Client: Which surface of the target does the binder cover?

Consultant: The target is a winged helix DNA-binding protein from Actinomycetes. The binder, a 92-residue minibinder, lies along its first long helix and reaches a neighboring polar patch. All structures and outcomes here are computed by prediction, not measured.

Client: The target sequence is: MSQERDPLTTELAHLVHQVADRLRAEFRRAAGRLELPVTQAALLARLEEPTPMRALAEVLSCDASHVTGIVDGLERRGLVERRAAPKDRRVKLVALTDEGRRRRAELAEIHRSYTASVFALPEEERRALRELLGRVAAGLDAAR

The starting design is: SARARYLSYLERKAQRLIRRLEASGSTSRKARYLYWLAKIVLRRIQRLKASPSGSGDADAIFFNYGLLVQLEDILDDDDDALFRRFLRRRRR

Predicted starting complex, target first:
């Protein structure tokens, strides 16, 4: 029952698709500039601190074997390493290496530069957009 | 019109995906399958552009958008896991 025939809802959906596609495209450009596969760049960008493998699977919304492949790729590049958690030796953490931290910072800088133009609106309008999108997002969670 | 603008956007999206596949130079089964399917989607979008809007049109447009996103995600994945899952669903 989710399909709306309301022309305004349809137009809003189209605009959201275009903005989302632009954000994805700008991230691909940033990853490409660093010669990283997009999925590895995505994990690298989200790895701010040592993180359990299971938590990464949830964050990336993919199964554990897929996350393992992404982590293996990053490890082969010397950007991450696996460590046992101090409090529970059965938990494996994925952590950035020194090179990984440097590459993540570089990726973030390039991505920030590219995405700045996506929301190039006066600050007041950016805040209004944040409020409206936040309300829409909250409504979706409540409806579940 | 909003419909015309969006269909033109989808056409460009499909064309960009095709160019990414051509630029990759890959001859893998995955690359060939994605290329062929992206071409089919492009043709569908072009037929929608050439036709007056009609009943059920919005569903067709959203379906093709979603499929393009799936193909892009599969291409972005340097593992074949998403591709194998995609094929399994279509055989169903």
């Amino acid at each position: 029952m989710s399909q709306e025939r309301d022309p305004l809802t349809t137009e809003l959906a189209h605009l959201v698709h275009q903005v989302a596609d632009r954000l994805r495209a700008e991230f691909r450009r940033a990853a490409g500039r660093l010669e990283l596969p997009v999925t590895q760049a995505a994990l690298l960008a989200r790895l701010e601190e040592p993180t359990p493998m299971r938590a990464l699977a949830e964050v990336l919304s993919c199964d554990a074997s897929h996350v393992t492949g992404i982590v293996d790729g990053l490890e082969r590049r010397g950007l991450v390493e696996r460590r046992a958690a101090p409090k529970d030796r059965r938990v494996k953490l994925v952590a950035l290496t020194d090179e990984g931290r440097r590459r993540r910072a570089e990726l973030a800088e390039i991505h920030r530069s590219y995405t700045a133009s996506v929301f190039a609106l006066p600050e007041e309008e950016r805040r209004a957009l944040r409020e409206l999108l936040g309300r829409v997002a909250a409504g979706l969670d409540a409806a579940r | 019109s909003a419909r015309a603008r969006y269909l033109s956007y989808l056409e460009r999206k499909a064309q960009r995906l095709i160019r990414r596949l051509e630029a990759s130079g890959s001859t893998s089964r995955k690359a060939r399958y994605l290329y062929w399917l992206a071409k089919i989607v492009l043709r569908r979008i072009q037929r929608l552009k050439a036709s007056p809007s009609g009943s059920g049109d919005a569903d067709a447009i959203f379906f093709n958008y979603g499929l393009l996103v799936q193909l892009e995600d599969i291409l972005d994945d340097d593992d074949d896991a998403l591709f194998r899952r995609f094929l399994r669903r279509r055989r169903r």

How do they meet?

Consultant: The binder's first and third helices face the target's stretch from Glu11 to Arg28. The following loop and the fourth helix lie by target Pro37, Thr39, Gln40 and His66.

Client: What happens with tyrosine in place of Glu72 and asparagine in place of Asp77?

Consultant: Binder Glu72 forms a salt bridge with target Arg24, and binder Asp77 hydrogen-bonds to target His66. Predicted affinity decreases sharply, and no reliable pose emerges. Both substitutions remove a negative charge, but their effects cannot be separated.

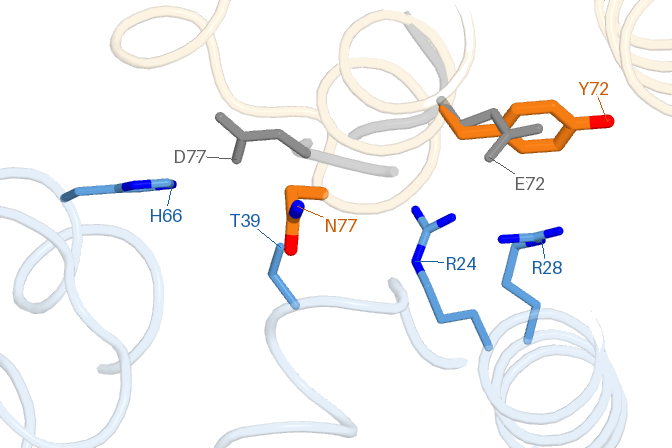
Tyrosine for Glu72 and asparagine for Asp77, overlaid on the earlier pose near target Arg24 and His66, with old side chains gray, new ones orange and target residues blue. The close-ups each come from a single predicted structure, whose polar contacts are dashed; only those that persist from model to model count as bonds in the text.

Client: And valine in place of Tyr6, with tryptophan in place of Asp73?

Consultant: Binder Tyr6 rests against target His14 and hydrogen-bonds to His17, while binder Asp73 pairs with target Arg24. This variant ranks far lower, with its placement uncertain. Losing the ring, the charge or both could be responsible.

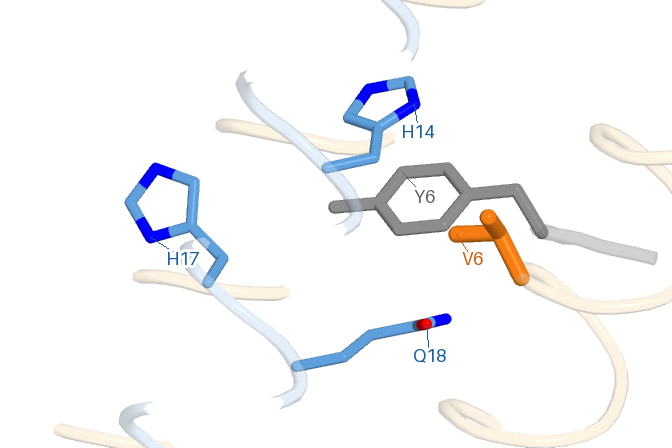
Valine for Tyr6, near target His14, His17 and Gln18.

Client: What about lysine in place of Arg5?

Consultant: Binder Arg5 makes a salt bridge with target Glu11. Predicted affinity is essentially unchanged. The lysine finds no lasting partner, suggesting that this bridge is dispensable.

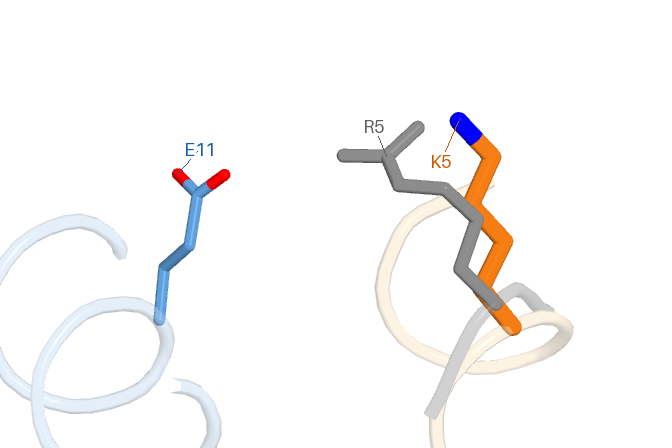
Lysine for Arg5, near target Glu11.

Client: Suppose we take tryptophan in place of Glu72.

Consultant: That replaces the binder acid lying between target Arg24 and Asp21. The variant ranks lower, and the model cannot place it confidently. A bulky, neutral ring probably suits this charged spot poorly.

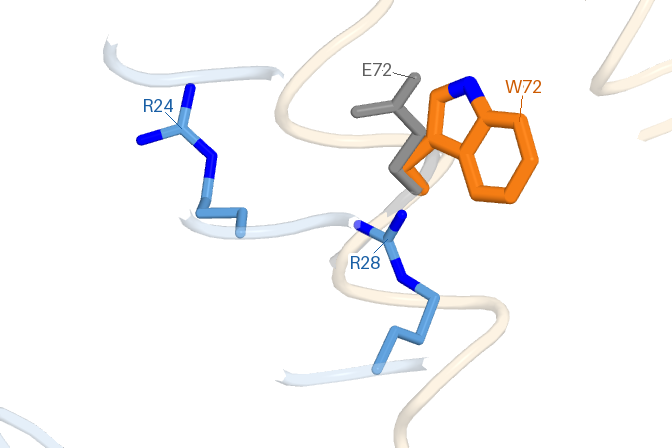
Tryptophan for Glu72, near target Arg24 and Arg28.

Client: How does aspartate in place of Val69 fare?

Consultant: Binder Val69 only grazes target Asp21 and Arg24. Predicted affinity decreases steeply, leaving no dependable pose. The new charge may repel target Asp21, or be costly to shield from water between the helices.

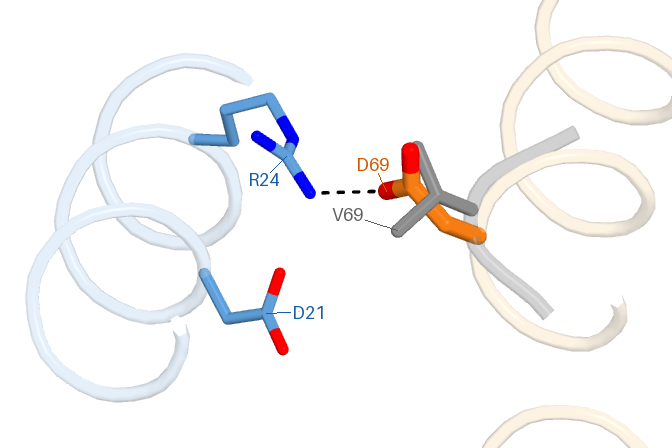
Aspartate for Val69, near target Asp21 and Arg24.

Client: And methionine in place of Arg20, with asparagine in place of Asp77?

Consultant: Binder Arg20 lies against target Arg28 despite their like charges, and binder Asp77 touches target Thr39 and His66. The pair ranks far lower, without a settled pose. Asn77 now appears in two poor variants, which is suspicious, though neither isolates it.

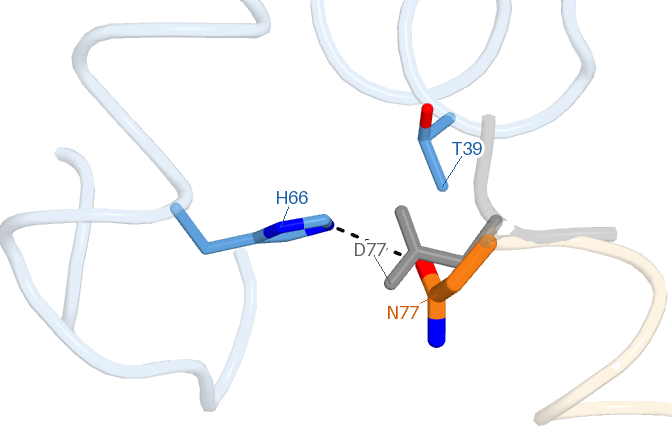
Asparagine for Asp77, near target Thr39 and His66.

Client: What of arginine in place of Lys13, serine in place of Phe62 and leucine in place of Ile74?

Consultant: Binder Lys13 forms a salt bridge with target Asp21, binder Phe62 covers target Ala13, His14 and His17, and binder Ile74 has no regular contact. Predicted affinity decreases greatly, and the pose is unresolved. Arginine keeps the charge whereas serine gives up a large nonpolar surface, but any of the substitutions could contribute.

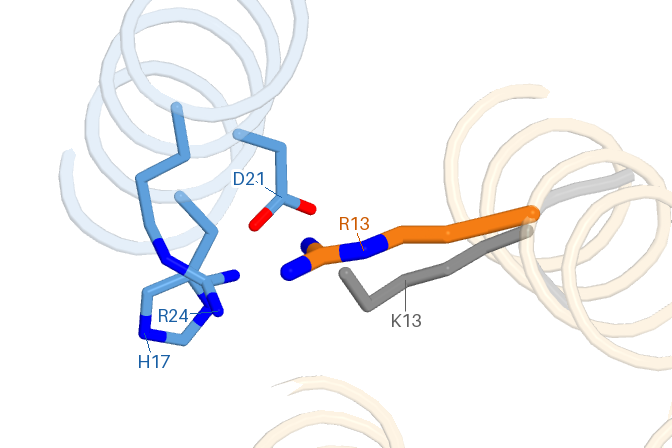
Arginine for Lys13, overlaid on the earlier pose near target His17, Asp21 and Arg24.

Client: Does glutamine in place of Leu82 matter?

Consultant: Binder Leu82 leans on target His66. The variant ranks about level. Glutamine keeps that contact, so the position apparently tolerates a polar side chain. Elsewhere, binder Arg5 loses its bridge to target Glu11.

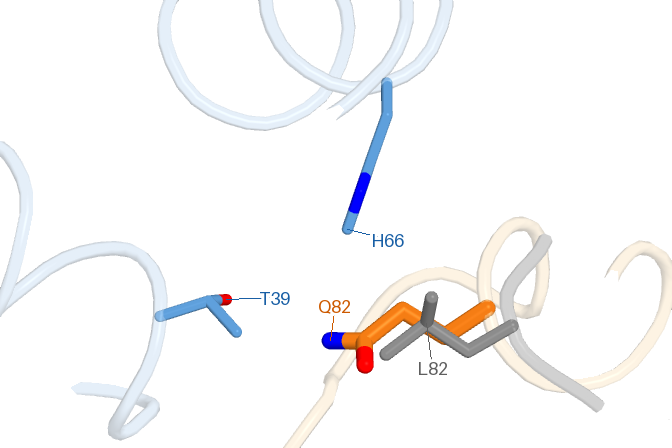
Glutamine for Leu82, near target Thr39 and His66.

Client: What about asparagine in place of Lys13, glutamine in place of Tyr65 and leucine in place of Asp76?

Consultant: Binder Lys13 and Tyr65 both engage target Asp21, the tyrosine through a hydrogen bond, and binder Asp76 pairs with target Arg28. There is a large decrease in predicted affinity and no trustworthy pose. Stripping these polar partners together plausibly explains it, though their shares are unknown.

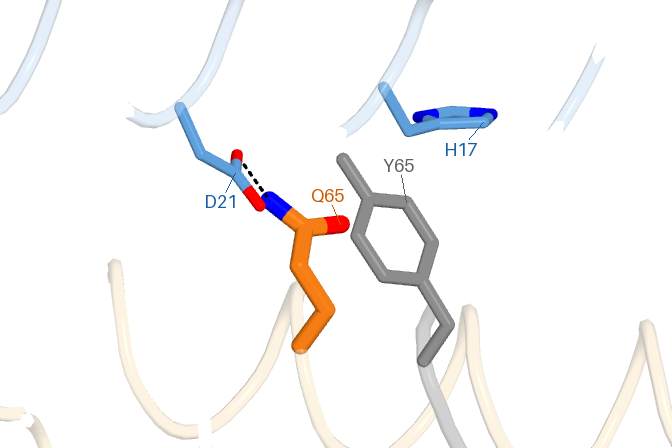
Glutamine for Tyr65, near target His17 and Asp21.

Client: And methionine in place of Phe62, aspartate in place of Glu72 and histidine in place of Arg85?

Consultant: Binder Phe62 sits by the target's His14 and His17, binder Glu72 pairs with target Arg24, and binder Arg85 brushes target Asp63. Predicted affinity holds roughly steady. Met62 still meets target His17, Asp72 merely skims target Arg28, and His85 has no stable partner. The bridge from position 72 therefore seems expendable, at least in this combination, where the side chain stays acidic.

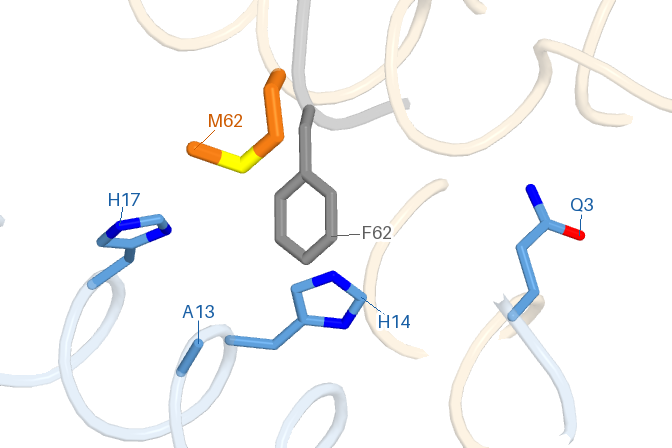
Methionine for Phe62, near target Ala13, His14 and His17.

Client: What does threonine in place of Tyr6 do?

Consultant: The binder tyrosine lies against target His14 and His17, hydrogen-bonding to the latter. This variant ranks far lower and has no convincing pose. As the only substitution, it shows that Tyr6 matters to the prediction. Threonine has a hydroxyl too, but probably lacks the reach and flat surface to engage the histidines.

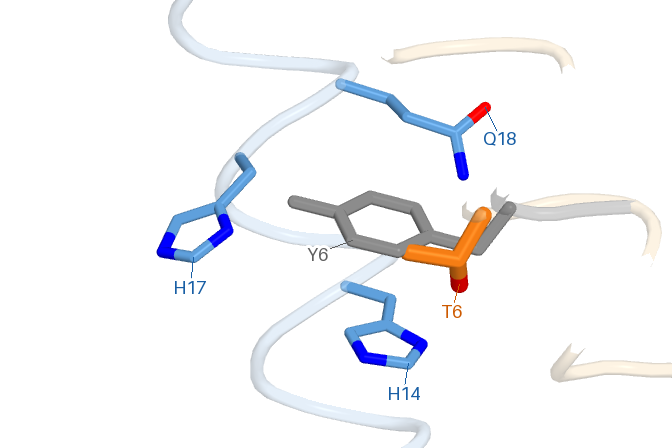
Threonine for Tyr6, overlaid on the earlier pose near target His14, His17 and Gln18.

Client: And methionine in place of Ile61?

Consultant: Binder Ile61 has only slight contact with target His14. Predicted affinity increases, and this variant replaces the starting design as the current lead. Met61 just reaches target Thr10. Meanwhile binder Tyr9 gains contact with target His14, and binder Phe62 loses its packing against both nearby histidines. The flexible methionine may let the helices settle differently, but the contacts do not clearly explain the gain.

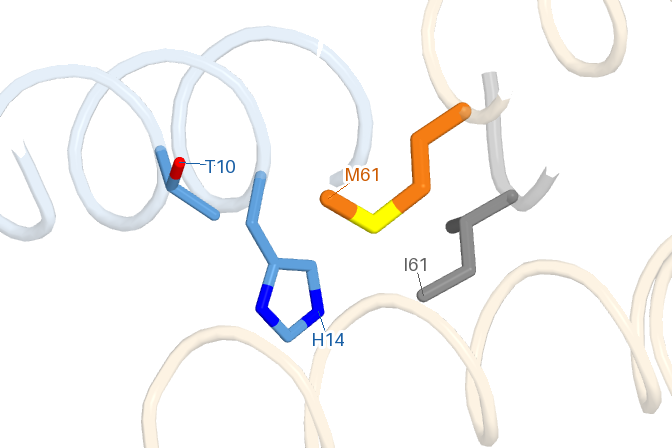
Methionine for Ile61, near target Thr10 and His14.

Client: On that background, what about glutamine in place of Lys13?

Consultant: Binder Lys13 bridges to target Asp21, close to the like-charged Arg24. Against the current lead, predicted affinity decreases sharply and the pose becomes uncertain. Glutamine is long and polar but neutral, so the lost charge probably matters. Charge may not suffice, since the variant containing arginine here also fares poorly.

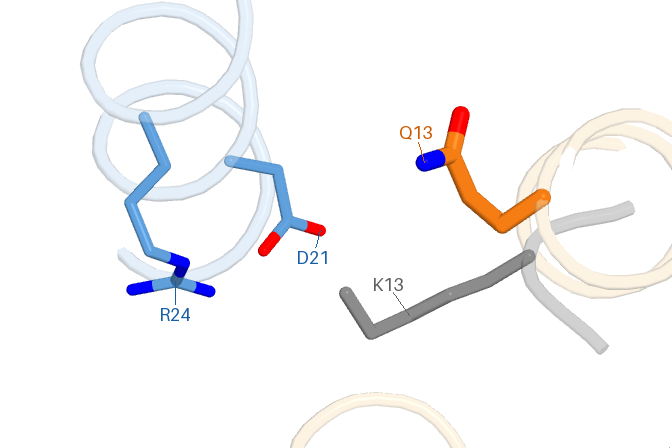
Glutamine for Lys13, near target Asp21 and Arg24.

Client: What of threonine in place of Tyr6, glutamine in place of Asp78 and isoleucine in place of Arg84?

Consultant: Binder Tyr6 now touches target Thr10, His14 and His17. Binder Asp78 hydrogen-bonds to target Thr39 and Gln40, and binder Arg84 has no consistent partner. The variant ranks far lower, with no secure placement. Thr6 alone could account for that, so we learn little about the others.

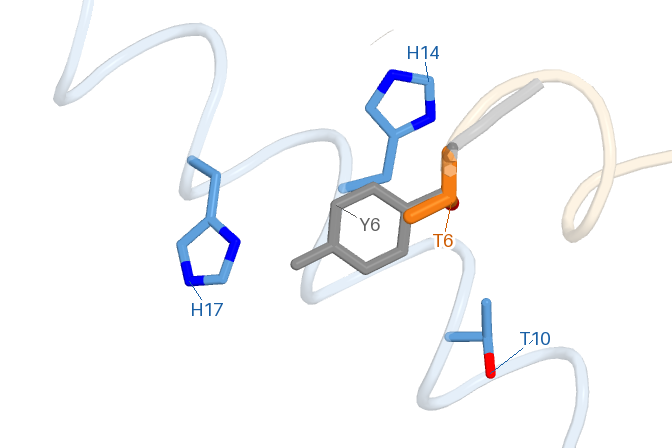
Threonine for Tyr6, overlaid on the earlier pose near target Thr10, His14 and His17.

Client: And tyrosine in place of Arg3, with leucine in place of Phe62?

Consultant: Binder Arg3 skims target Glu4 and Thr10, and binder Phe62 rests on target Ala13. Predicted affinity decreases. Tyr3 keeps the same faint contacts, while Leu62 leaves target Ala13 and only brushes His17. Poorer packing at position 62 is a plausible cause, but is not isolated.

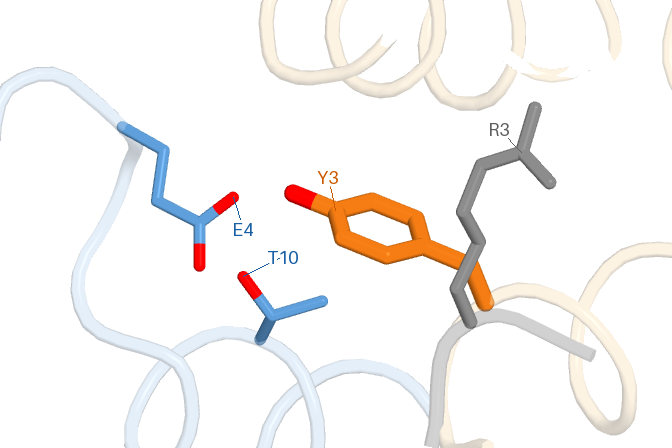
Tyrosine for Arg3, near target Glu4 and Thr10.

Client: How about lysine in place of Arg88?

Consultant: Binder Arg88 makes no persistent contact with the target. The ranking hardly moves. Lysine makes none either and preserves the charge, which fits the neutral result.

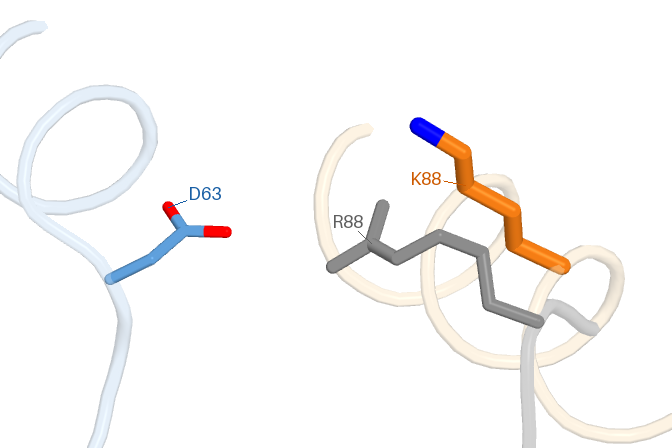
Lysine for Arg88, with target Asp63.

Client: What about arginine in place of Trp36, leucine in place of Ala58 and tyrosine in place of Phe63?

Consultant: None of those binder residues steadily touches the target. This variant ranks higher and becomes the current lead, carrying all three substitutions forward. Leu58 now packs against target Thr10, and binder Phe62 regains target His17. Leucine's longer nonpolar side chain may fill space that alanine leaves open. Arg36 and Tyr63 still lack target contacts, but could help through the binder's fold.

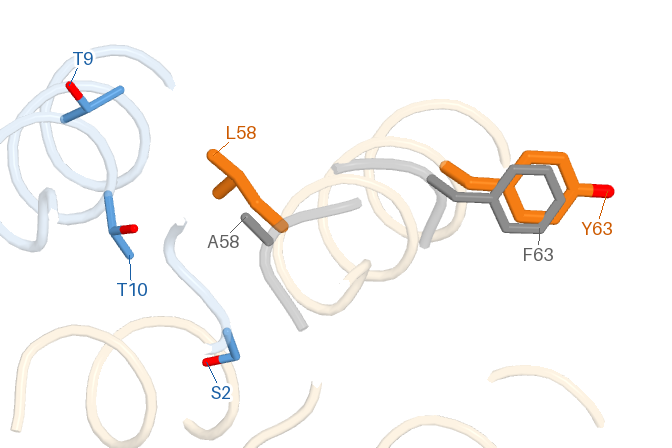
Leucine for Ala58 and tyrosine for Phe63, with target Ser2, Thr9 and Thr10.

Client: And lysine in place of Arg3, with valine in place of Gly56?

Consultant: Binder Arg3 lightly touches target Gln3 and Thr10, while Gly56 sits in a binder loop without a firm contact. Predicted affinity stays about the same. Lys3 still grazes target Thr10, Val56 gains no partner, and binder Ala2 loses contact with target Glu11. These positions look peripheral.

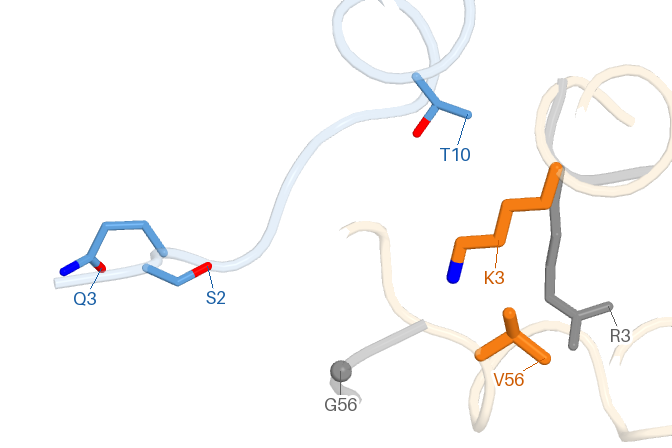
Lysine for Arg3 and valine for Gly56, with target Ser2, Gln3 and Thr10.

Client: What happens with threonine in place of Val69 and tyrosine in place of Ala81?

Consultant: Binder Val69 is at the fringe of target Asp21 and Arg24, and binder Ala81 touches target His66. Predicted affinity increases, making this the current lead. Tyr81 packs against target His66 and Asp63 and hydrogen-bonds to the aspartate. Thr69 only brushes target Arg24 and, unlike aspartate, adds no charge. The tyrosine's ring and hydroxyl are the likelier source of the gain, though neither substitution appears alone.

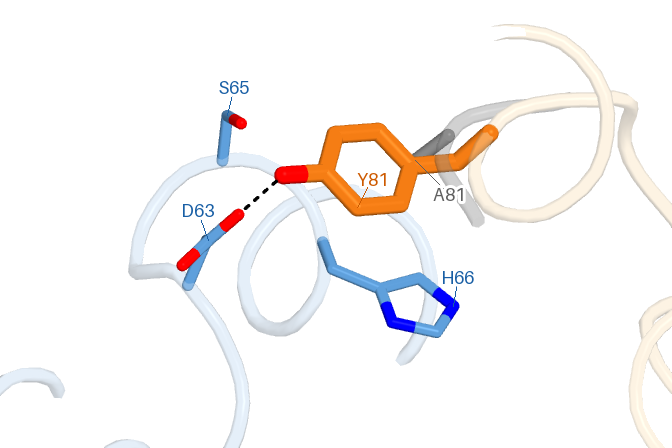
Tyrosine for Ala81, near target Asp63, Ser65 and His66.

Client: Which design is best overall?

Consultant: That last variant, which ranks far higher than the start and has a confidently predicted interface. It carries Arg36, Leu58, Met61, Tyr63, Thr69 and Tyr81.

Its sequence is: SARARYLSYLERKAQRLIRRLEASGSTSRKARYLYRLAKIVLRRIQRLKASPSGSGDLDAMFYNYGLLTQLEDILDDDDDYLFRRFLRRRRR

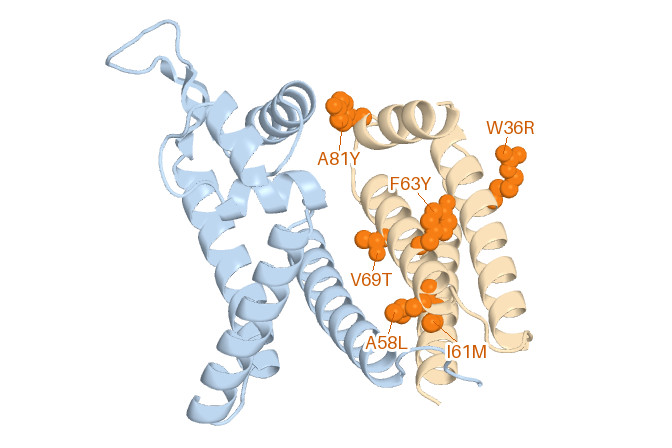
The final complex, with the target pale blue, the binder pale orange and side chains that differ from the start as orange spheres.

Client: So what does this target want from a binder?

Consultant: The predictions favor aromatic packing and matched charges along its first helix. The clearest needs are tyrosine at binder position 6, against target His14 and His17, and lysine at 13, paired with target Asp21. Binder Tyr9 and Tyr65 also hydrogen-bond to that aspartate, and a large nonpolar residue at 62 covers target His17. Binder acids at 72 and 73 face target Arg24, while Asp77 and Asp78 hydrogen-bond to target His66 and Gln40, though most of these contacts are never tested singly.

At the edges, the predictions favor methionine at binder position 61 and, within combined substitutions, leucine at 58 against target Thr10 and tyrosine at 81 against target Asp63 and His66. They argue against shrinking binder Tyr6, neutralizing Lys13, putting a bulky aromatic at 72, or placing a negative charge at 69 beside target Asp21.